# Designing a minibinder against PxpA

An arginine near the end of a helix marks this site on bacterial 5-oxoprolinase subunit PxpA, offering a binder both a charged side chain and a backbone carbonyl. All structures and binding outcomes here are computed, not measured.

Target sequence: MTIDLNCDMGEETGVDDEALMPLFTSVNIACGGHAGNEASMRRTVALALRHGVAIGAHPGYPDRENFGRAVLPMEHGEVEQTVFEQVRALARIAPLRHVKPHGALYNVAARDPGVAEAIARGVRRAAGSVTLVGLAKSVMLHAWRSLGFPVASEAFADRRYESDGTLRSRVHADALIVDPAEAASHALMLIRGGADTLCIHGDTPGSASIAAAVRERLMRDGVRIAPLQRGDRW

Starting binder, 73 residues: MSEEQEKLIERIMLAPRFLGDDEELFGEVASDLYDRLTPEGRKKLKSVYGIYRNENGEMKAEYAEKILKKLDQ

Computed backbone of the complex, before any changes:
Amino acid sequence: MTIDLNCDMGEETGVDDEALMPLFTSVNIACGGHAGNEASMRRTVALALRHGVAIGAHPGYPDRENFGRAVLPMEHGEVEQTVFEQVRALARIAPLRHVKPHGALYNVAARDPGVAEAIARGVRRAAGSVTLVGLAKSVMLHAWRSLGFPVASEAFADRRYESDGTLRSRVHADALIVDPAEAASHALMLIRGGADTLCIHGDTPGSASIAAAVRERLMRDGVRIAPLQRGDRW
Amino acid sequence: MSEEQEKLIERIMLAPRFLGDDEELFGEVASDLYDRLTPEGRKKLKSVYGIYRNENGEMKAEYAEKILKKLDQ
């Protein structure tokens, strides 16, 4: 049994990417939409290469002010174009193994196959049919598979779920799982439920301790921790 | 040689493709990865791929361009 551990990085939010990078097997690098620029992308690529971490793009709504967390009224063609531009910006620096949408774009695509398809078209133009990371059991994964993309189903080790399989909203005090032992038990359950990749957010309090505890528990239980498989030759 | 050592060699060999237009950043990454190689790994890197550290401590790549071209074919 194999799992990828992923984290969003290159966002310049005060999170210590250097301390976190060795704890993960893939990274989602901000591509200039919600955060990031050429310099931060190059530094984050260099850091990922130093630690053998698989590189993916993290495109979002182009809204730095709201950190890509507000839904913008964009037509599907505009979504396709901004995803293309953001993914291409990183692809010029490094070959990509995957793309994971950011924030509101991710959440909308999880419920709206038209938006999911627009993302995929932008990705194909920029980088070909690389792996697309999306919410486990969502319509976005079905839409991407139907377009011929490899997909990775994502779950969140540092987030609490509702009974219907959705994430508990961040407005609630218990939306985050910050206890390392609880996060580790949660991670094992999510893997048994069929997740291909687990996210831990760098801004979760104690994120490094959480990641270390998750890694230790998974290795103890015989789970192999490895980066997402290549969609193309690296 | 170990699988880990082979992966390190692959990353060094491909680092110019990732960072080649930023010589300072490339040098930092390549030097760090080189330091993690065993003597056997360093010998293979030089003999097979033409990548080595010179007497001044600088990373050099005499045949890397040709090798990268062949891999792209």
């Amino acid at each position: 049994m194999t799992i990828d551990l992923n984290c969003d990085m290159g966002e310049e939010t005060g999170v210590d990417d250097e301390a976190l990078m060795p704890l993960f097997t893939s990274v989602n690098i901000a591509c200039g939409g919600h955060a990031g620029n050429e310099a931060s992308m190059r530094r984050t690529v260099a850091l990922a290469l130093r630690h053998g971490v698989a590189i993916g793009a993290h495109p979002g709504y182009p809204d730095r002010e709201n950190f890509g967390r507000a839904v913008l009224p964009m037509e599907h063609g505009e979504v396709e174009q901004t995803v293309f531009e953001q993914v291409r910006a990183l692809a010029r620096i490094a070959p990509l193994r995957h793309v994971k949408p950011h924030g509101a774009l991710y959440n909308v695509a999880a419920r709206d196959p038209g938006v999911a398809e627009a993302i995929a078209r932008g990705v194909r133009r920029a980088a070909g049919s690389v792996t697309l990371v999306g919410l486990a059991k969502s319509v976005m994964l079905h839409a991407w598979r139907s377009l011929g993309f490899p997909v990775a189903s994502e779950a969140f080790a540092d987030r609490r779920y509702e009974s219907d399989g959705t994430l508990r909203s961040r407005v609630h005090a218990d939306a985050l799982i910050v206890d390392p032992a609880e996060a580790a038990s949660h991670a094992l359950m999510l893997i048994r439920g069929g997740a291909d990749t687990l996210c831990i957010h760098g801004d979760t309090p104690g994120s490094a301790s959480i990641a270390a505890a998750v890694r230790e528990r998974l290795m103890r239980d015989g789970v192999r921790i490895a980066p997402l498989q290549r969609g193309d030759r690296w | 040689m170990s699988e880990e050592q082979e992966k390190l060699i692959e990353r060094i060999m491909l680092a110019p493709r990732f960072l080649g237009d930023d010589e300072e950043l490339f040098g930092e990454v390549a030097s760090d990865l080189y330091d993690r190689l065993t003597p056997e790994g360093r010998k293979k890197l030089k003999s097979v791929y033409g990548i080595y550290r010179n007497e001044n401590g600088e990373m050099k790549a005499e045949y890397a361009e040709k090798i990268l071209k062949k891999l792209d074919q």

That arginine, target R50, meets the binder's second helix. The binder's first helix extends across target A46 and L49 to the loop residues A94, P95 and W234.

## 1. R17M/F18E/L25K

From what the model says, R17M/F18E/L25K likely diminishes binding greatly. In the starting design, F18 rests on target A94 and P95, L25 covers target R42 and A46, and R17 has no stable contact. The mutant cannot be placed reliably, perhaps because two nonpolar contacts become charged.

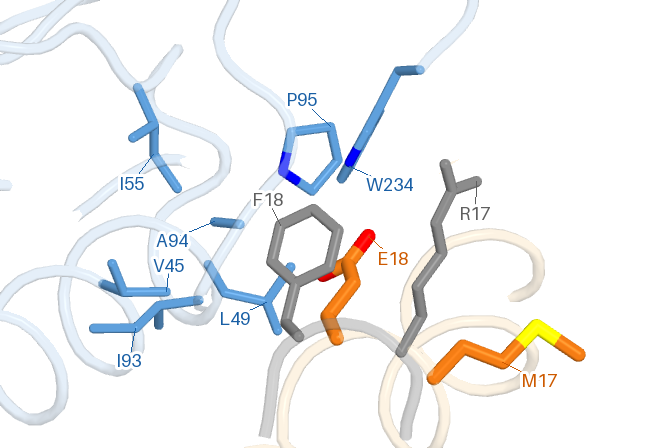
F18E and R17M overlaid on the earlier pose near target A94 and P95, with old side chains gray, new ones orange and target residues blue. Here and below, any dashes link polar atoms that lie close in one sampled model; some don't hold up in repeat predictions, and the text doesn't count them.

## 2. D32S

Grafting D32S onto the incumbent, still the starting design, is predicted to loosen its grip sharply. D32 forms a salt bridge with target R50, which a short, neutral serine cannot keep. No dependable pose remains, suggesting that this version of the binder relies on the pairing.

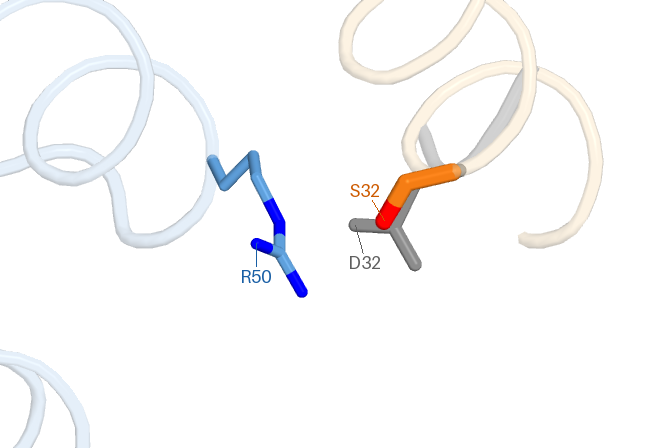
D32S beside target R50.

## 3. L14W/L19Q/L33M

L14W/L19Q/L33M produces much looser predicted binding than the incumbent. The leucines lie against target W234, A46 and R50, respectively, and the mutant has no convincing placement. Added bulk at 14 or polarity at 19 could be responsible, but the effects cannot be separated.

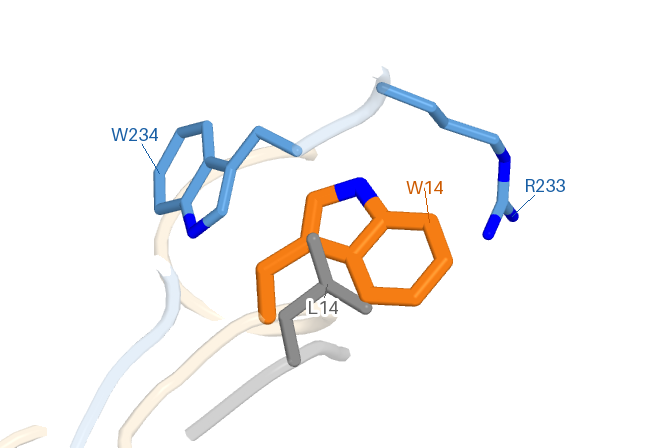
L14W overlaid on the earlier pose, with target R233 and W234.

## 4. R11G/D32A/L71Y

The binder with R11G/D32A/L71Y is expected to underperform the incumbent badly. R11 hydrogen-bonds to the backbone of target L49 and R50 and leans on target G52, while L71 has no lasting contact. Stripping away both the R11 side chain and the D32 salt bridge may explain why the model finds no trustworthy pose.

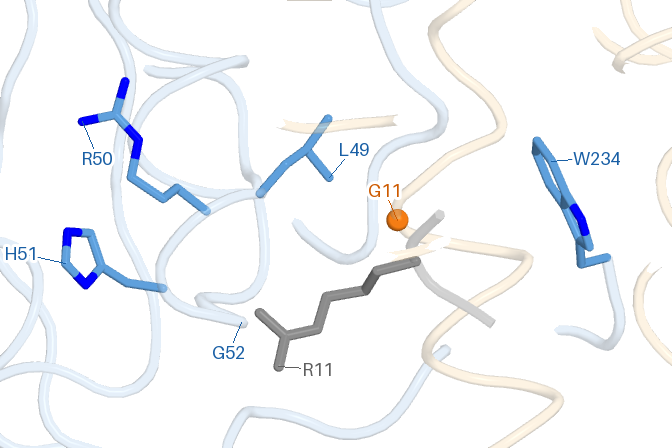
R11G near target L49, R50 and G52.

## 5. R11Q/L19Y

In the model, R11Q/L19Y seems highly unfavorable to binding. Glutamine has less reach than arginine toward the target backbone, and tyrosine may crowd the spot where L19 meets target A46. With the mutant's pose uncertain, either could be at fault.

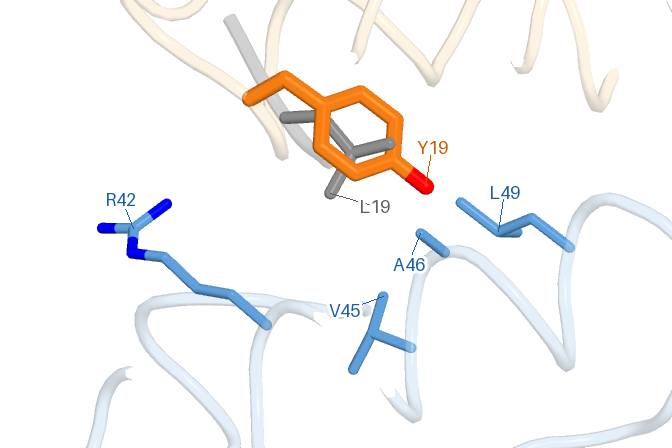
L19Y among target R42, V45, A46 and L49.

## 6. R11M/L33R/L71F

The R11M/L33R/L71F mutant is predicted to be far less able to bind. Methionine cannot make R11's hydrogen bonds, and L33R puts a positive charge where leucine touched target R50, plausibly repelling it. L71 has no regular contact to lose. No clear binding arrangement emerges.

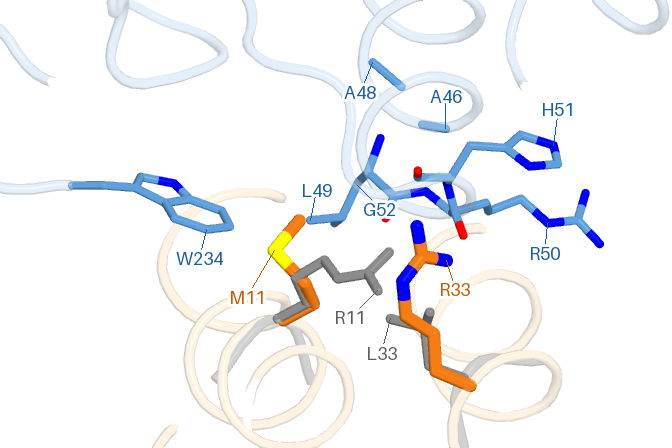
R11M and L33R overlaid on the earlier pose, near target L49, R50 and G52.

## 7. K7Q/F18W

According to the model, K7Q/F18W likely enhances binding. W18 keeps phenylalanine's contacts with target A94 and P95 and also reaches target V45, L49 and I55, although binder L14 leaves target W234. Position 7 makes no steady contact either way, so the larger ring is the likelier contributor. This mutant becomes the incumbent.

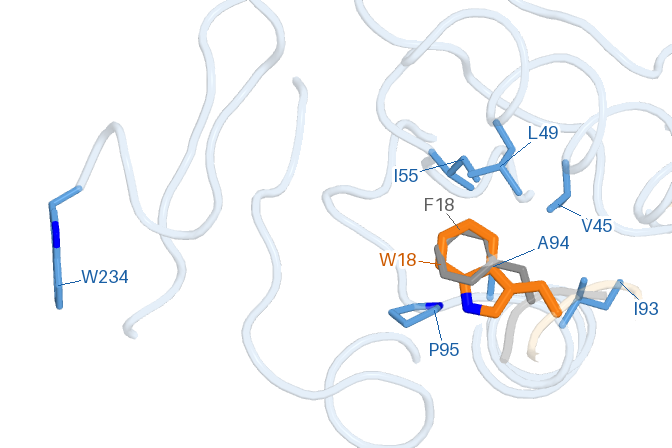
F18W with target V45, L49, I55, A94 and P95.

## 8. D21N

Grafting D21N onto the incumbent leaves its modelled grip about unchanged. This loop residue's salt bridge with target R42 fades to a glancing contact, while binder L25 gains contact with target A46. The bridge may be worth little, or the new packing may offset its loss. D21 stays.

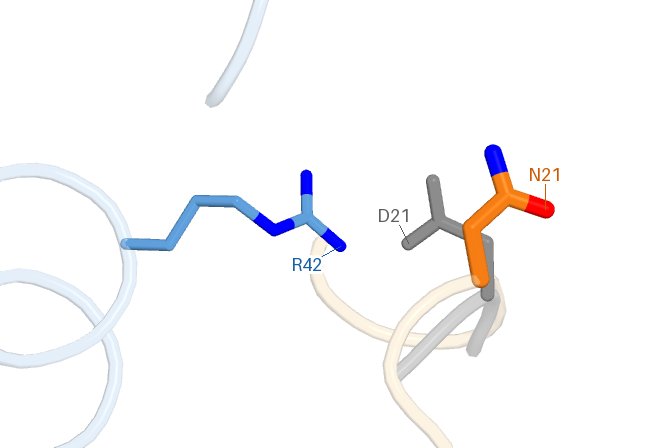
D21N beside target R42.

## 9. L14I/D21Q/V29D

Compared with the incumbent, L14I/D21Q/V29D produces far looser computed binding. Beforehand, L14 touches target L49, D21 pairs with target R42, and V29 nestles against target A46, L49 and R50. The mutant lacks a reliable pose. Since neutralizing D21 was tolerated, burying a carboxylate at 29 is a reasonable suspect.

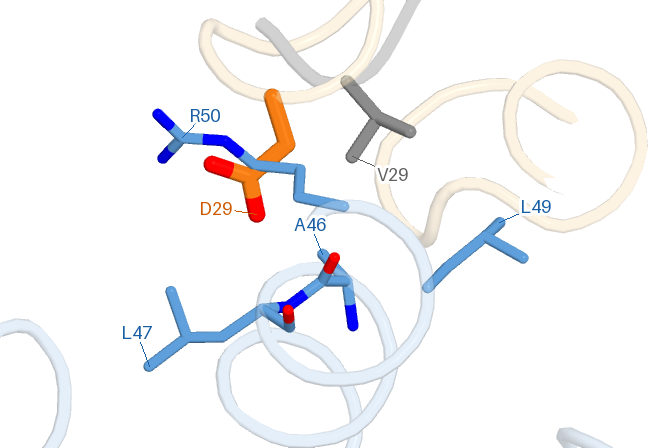
V29D overlaid on the earlier pose, with target A46, L49 and R50.

## 10. Y34T

The binder with Y34T is predicted to outbind the incumbent. Neither tyrosine nor threonine at this second-helix position consistently touches the target, so the contacts do not explain the gain. Y34T is carried forward with K7Q/F18W.

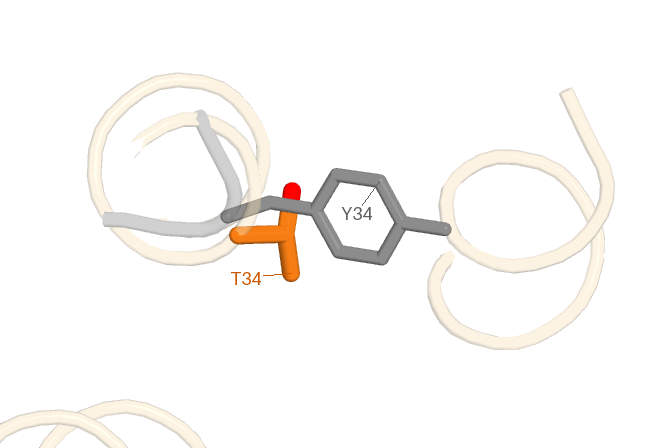
Y34T, with no target residue near enough to draw.

## 11. W18F

Placed in the incumbent, W18F seems unfavorable to predicted binding. Phenylalanine sits on target I93, A94 and P95 but gives up target V45, L49 and I55. Binder R11, L14 and V29 also stop packing against target L49, though binder L19 picks it up. The smaller ring apparently fills this patch less well here, and W18 stays.

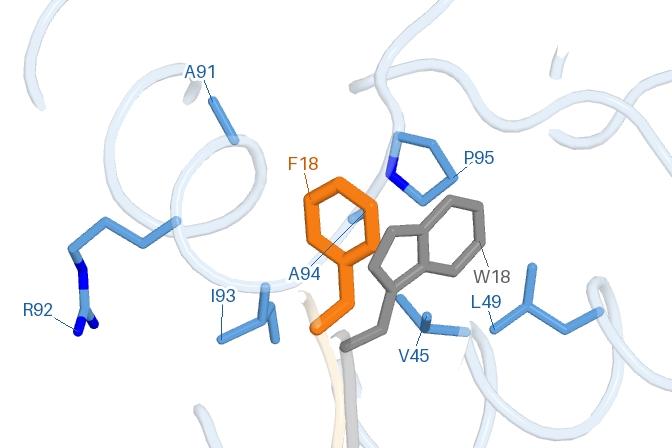
W18F near target V45, L49, I93, A94 and P95.

## 12. W18V

W18V is expected to leave the binder much less able to bind. Tryptophan spans the target's helix and its A94–P95 loop, whereas the valine mutant cannot be positioned with confidence. Valine is probably too short to cover this patch, despite being nonpolar.

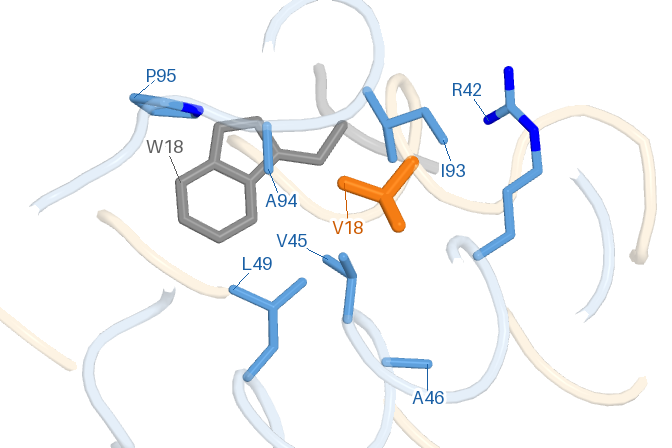
W18V near target V45, L49, A94 and P95.

## 13. P16L/W18F/I51V

From what the model says, P16L/W18F/I51V likely enhances binding greatly. F18 again trades tryptophan's wider reach for target I93, A94 and P95, and binder R11 and V29 lose their packing against target L49. This time, however, binder L14 gains target P95, and binder L19 gains target R42 and V45.

Binder positions 16 and 51 have no stable target contact before or after. Because W18F alone was unfavorable, the gain presumably involves one or both. Removing a proline may let the first helix settle better, but no mutant isolates this. All three replacements enter the incumbent.

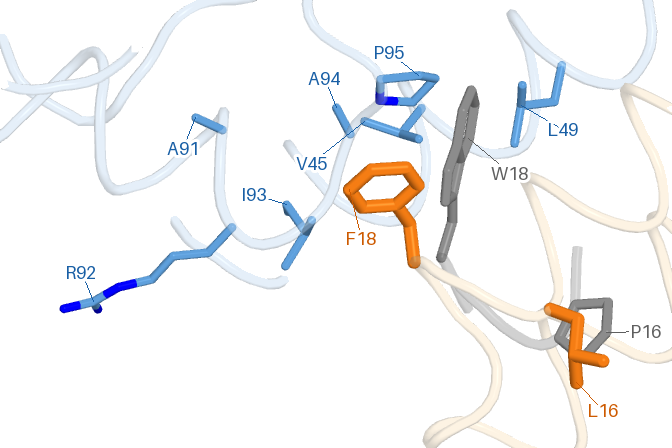
W18F and P16L, with target V45, I93, A94 and P95.

## 14. D32S/G41A/L71F

Adding D32S/G41A/L71F leaves the incumbent's predicted grip essentially unchanged. S32 only grazes target R50, losing the salt bridge, and binder positions 41 and 71 stay out of steady contact. D32S was very costly in mutant 2, so either the improved interface or the accompanying replacements may compensate. The incumbent is retained.

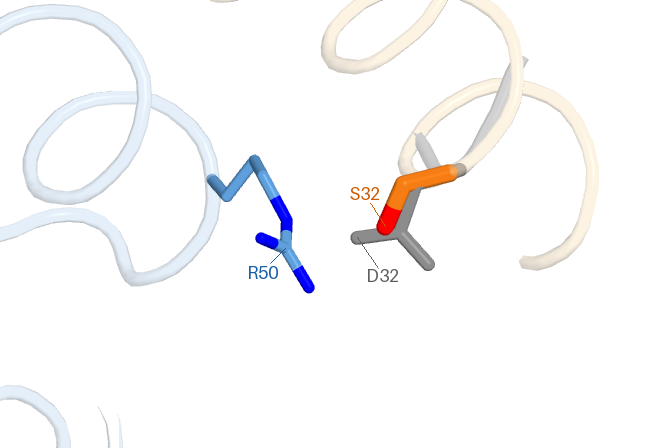
D32S next to target R50.

## 15. L19K

L19K produces far looser modelled binding than the incumbent. Leucine lies against target R42, V45 and A46, while lysine holds no contact, plausibly because its charge suits neither the nonpolar surface nor the arginine. Binder F18 loses target A94 and P95, and binder D21 loses its salt bridge. New contacts from binder D22 to target R42 and binder F26 to target V45 do not make up the difference.

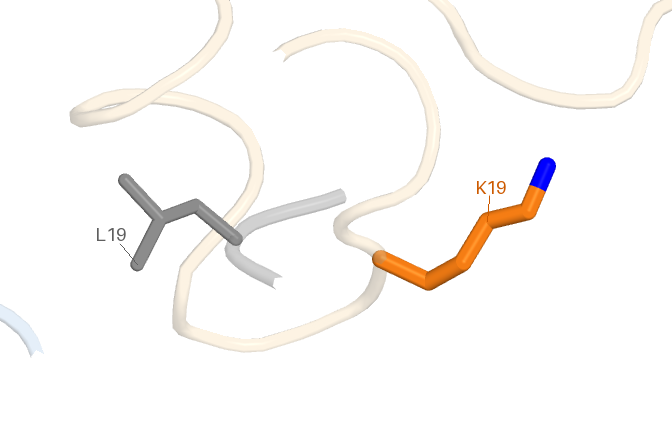
L19K, with the old binder overlaid on the new pose and no target residue near enough to draw.

## 16. L14D/A64P

The binder with L14D/A64P roughly matches the incumbent in predicted binding. L14 contacts target L49, P95 and W234, whereas aspartate merely brushes L49. Binder F18 exchanges target I93 for L49, binder L19 loses target V45, and position 64 has no persistent contact. The packing at 14 appears dispensable here, but neither replacement is kept.

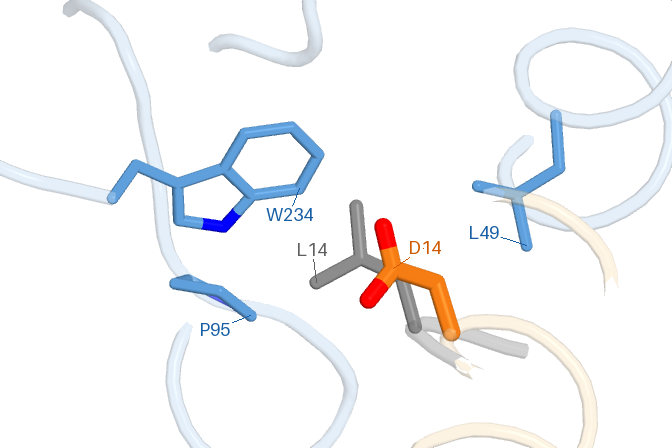
L14D with target L49, P95 and W234.

## 17. E10Q/L25D

E10Q/L25D seems strongly unfavorable to binding in the model. Position 10 skims target W234 either way, but L25's packing against target R42 and A46 gives way to faint contacts with target R43 and A46. The binder shifts: its F26 moves onto target R42, V45 and A46, its L19 loses R42 and V45, and its F18 loses P95. Placing a charge at 25 is the likelier cause.

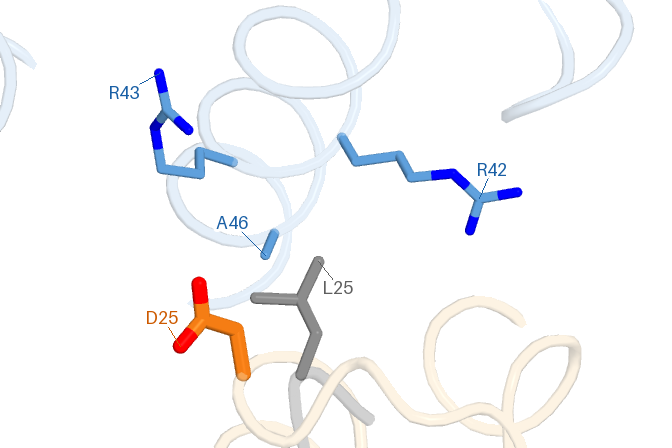
L25D near target R42, R43 and A46.

## The final design

The best design is mutant 13, predicted to bind far better than the start, with a confidently modelled interface. It carries K7Q/P16L/Y34T/I51V, with position 18 back to phenylalanine. None of these replacements steadily touches the target, so they probably act through the binder's shape or stability.

Final sequence: MSEEQEQLIERIMLALRFLGDDEELFGEVASDLTDRLTPEGRKKLKSVYGVYRNENGEMKAEYAEKILKKLDQ

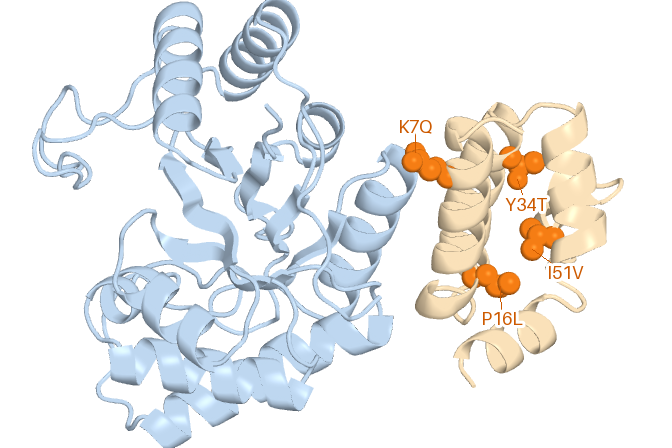
The final complex, with the target pale blue, the binder pale orange and side chains that differ from the start as orange spheres.

## What this target wants

The predictions favor a nonpolar center: binder L19, L25 and V29 around target A46, L33 against target R50, and an aromatic ring at 18 on target A94 and P95. Tryptophan beats phenylalanine in the one direct comparison, although the best design uses phenylalanine.

Around this center, the favored design keeps binder R11 and R36 hydrogen-bonded to the backbone at the end of the target helix, and pairs binder D21 and D32 with target R42 and R50. Each salt bridge, like the leucine at 14, can be spared in at least one background, but losing D32 can also be very costly.

The predictions argue against valine at 18 and lysine at 19 and, less directly, against charges at 18, 25, 29 or 33 and the loss of R11. They also favor exploring positions outside the contact surface.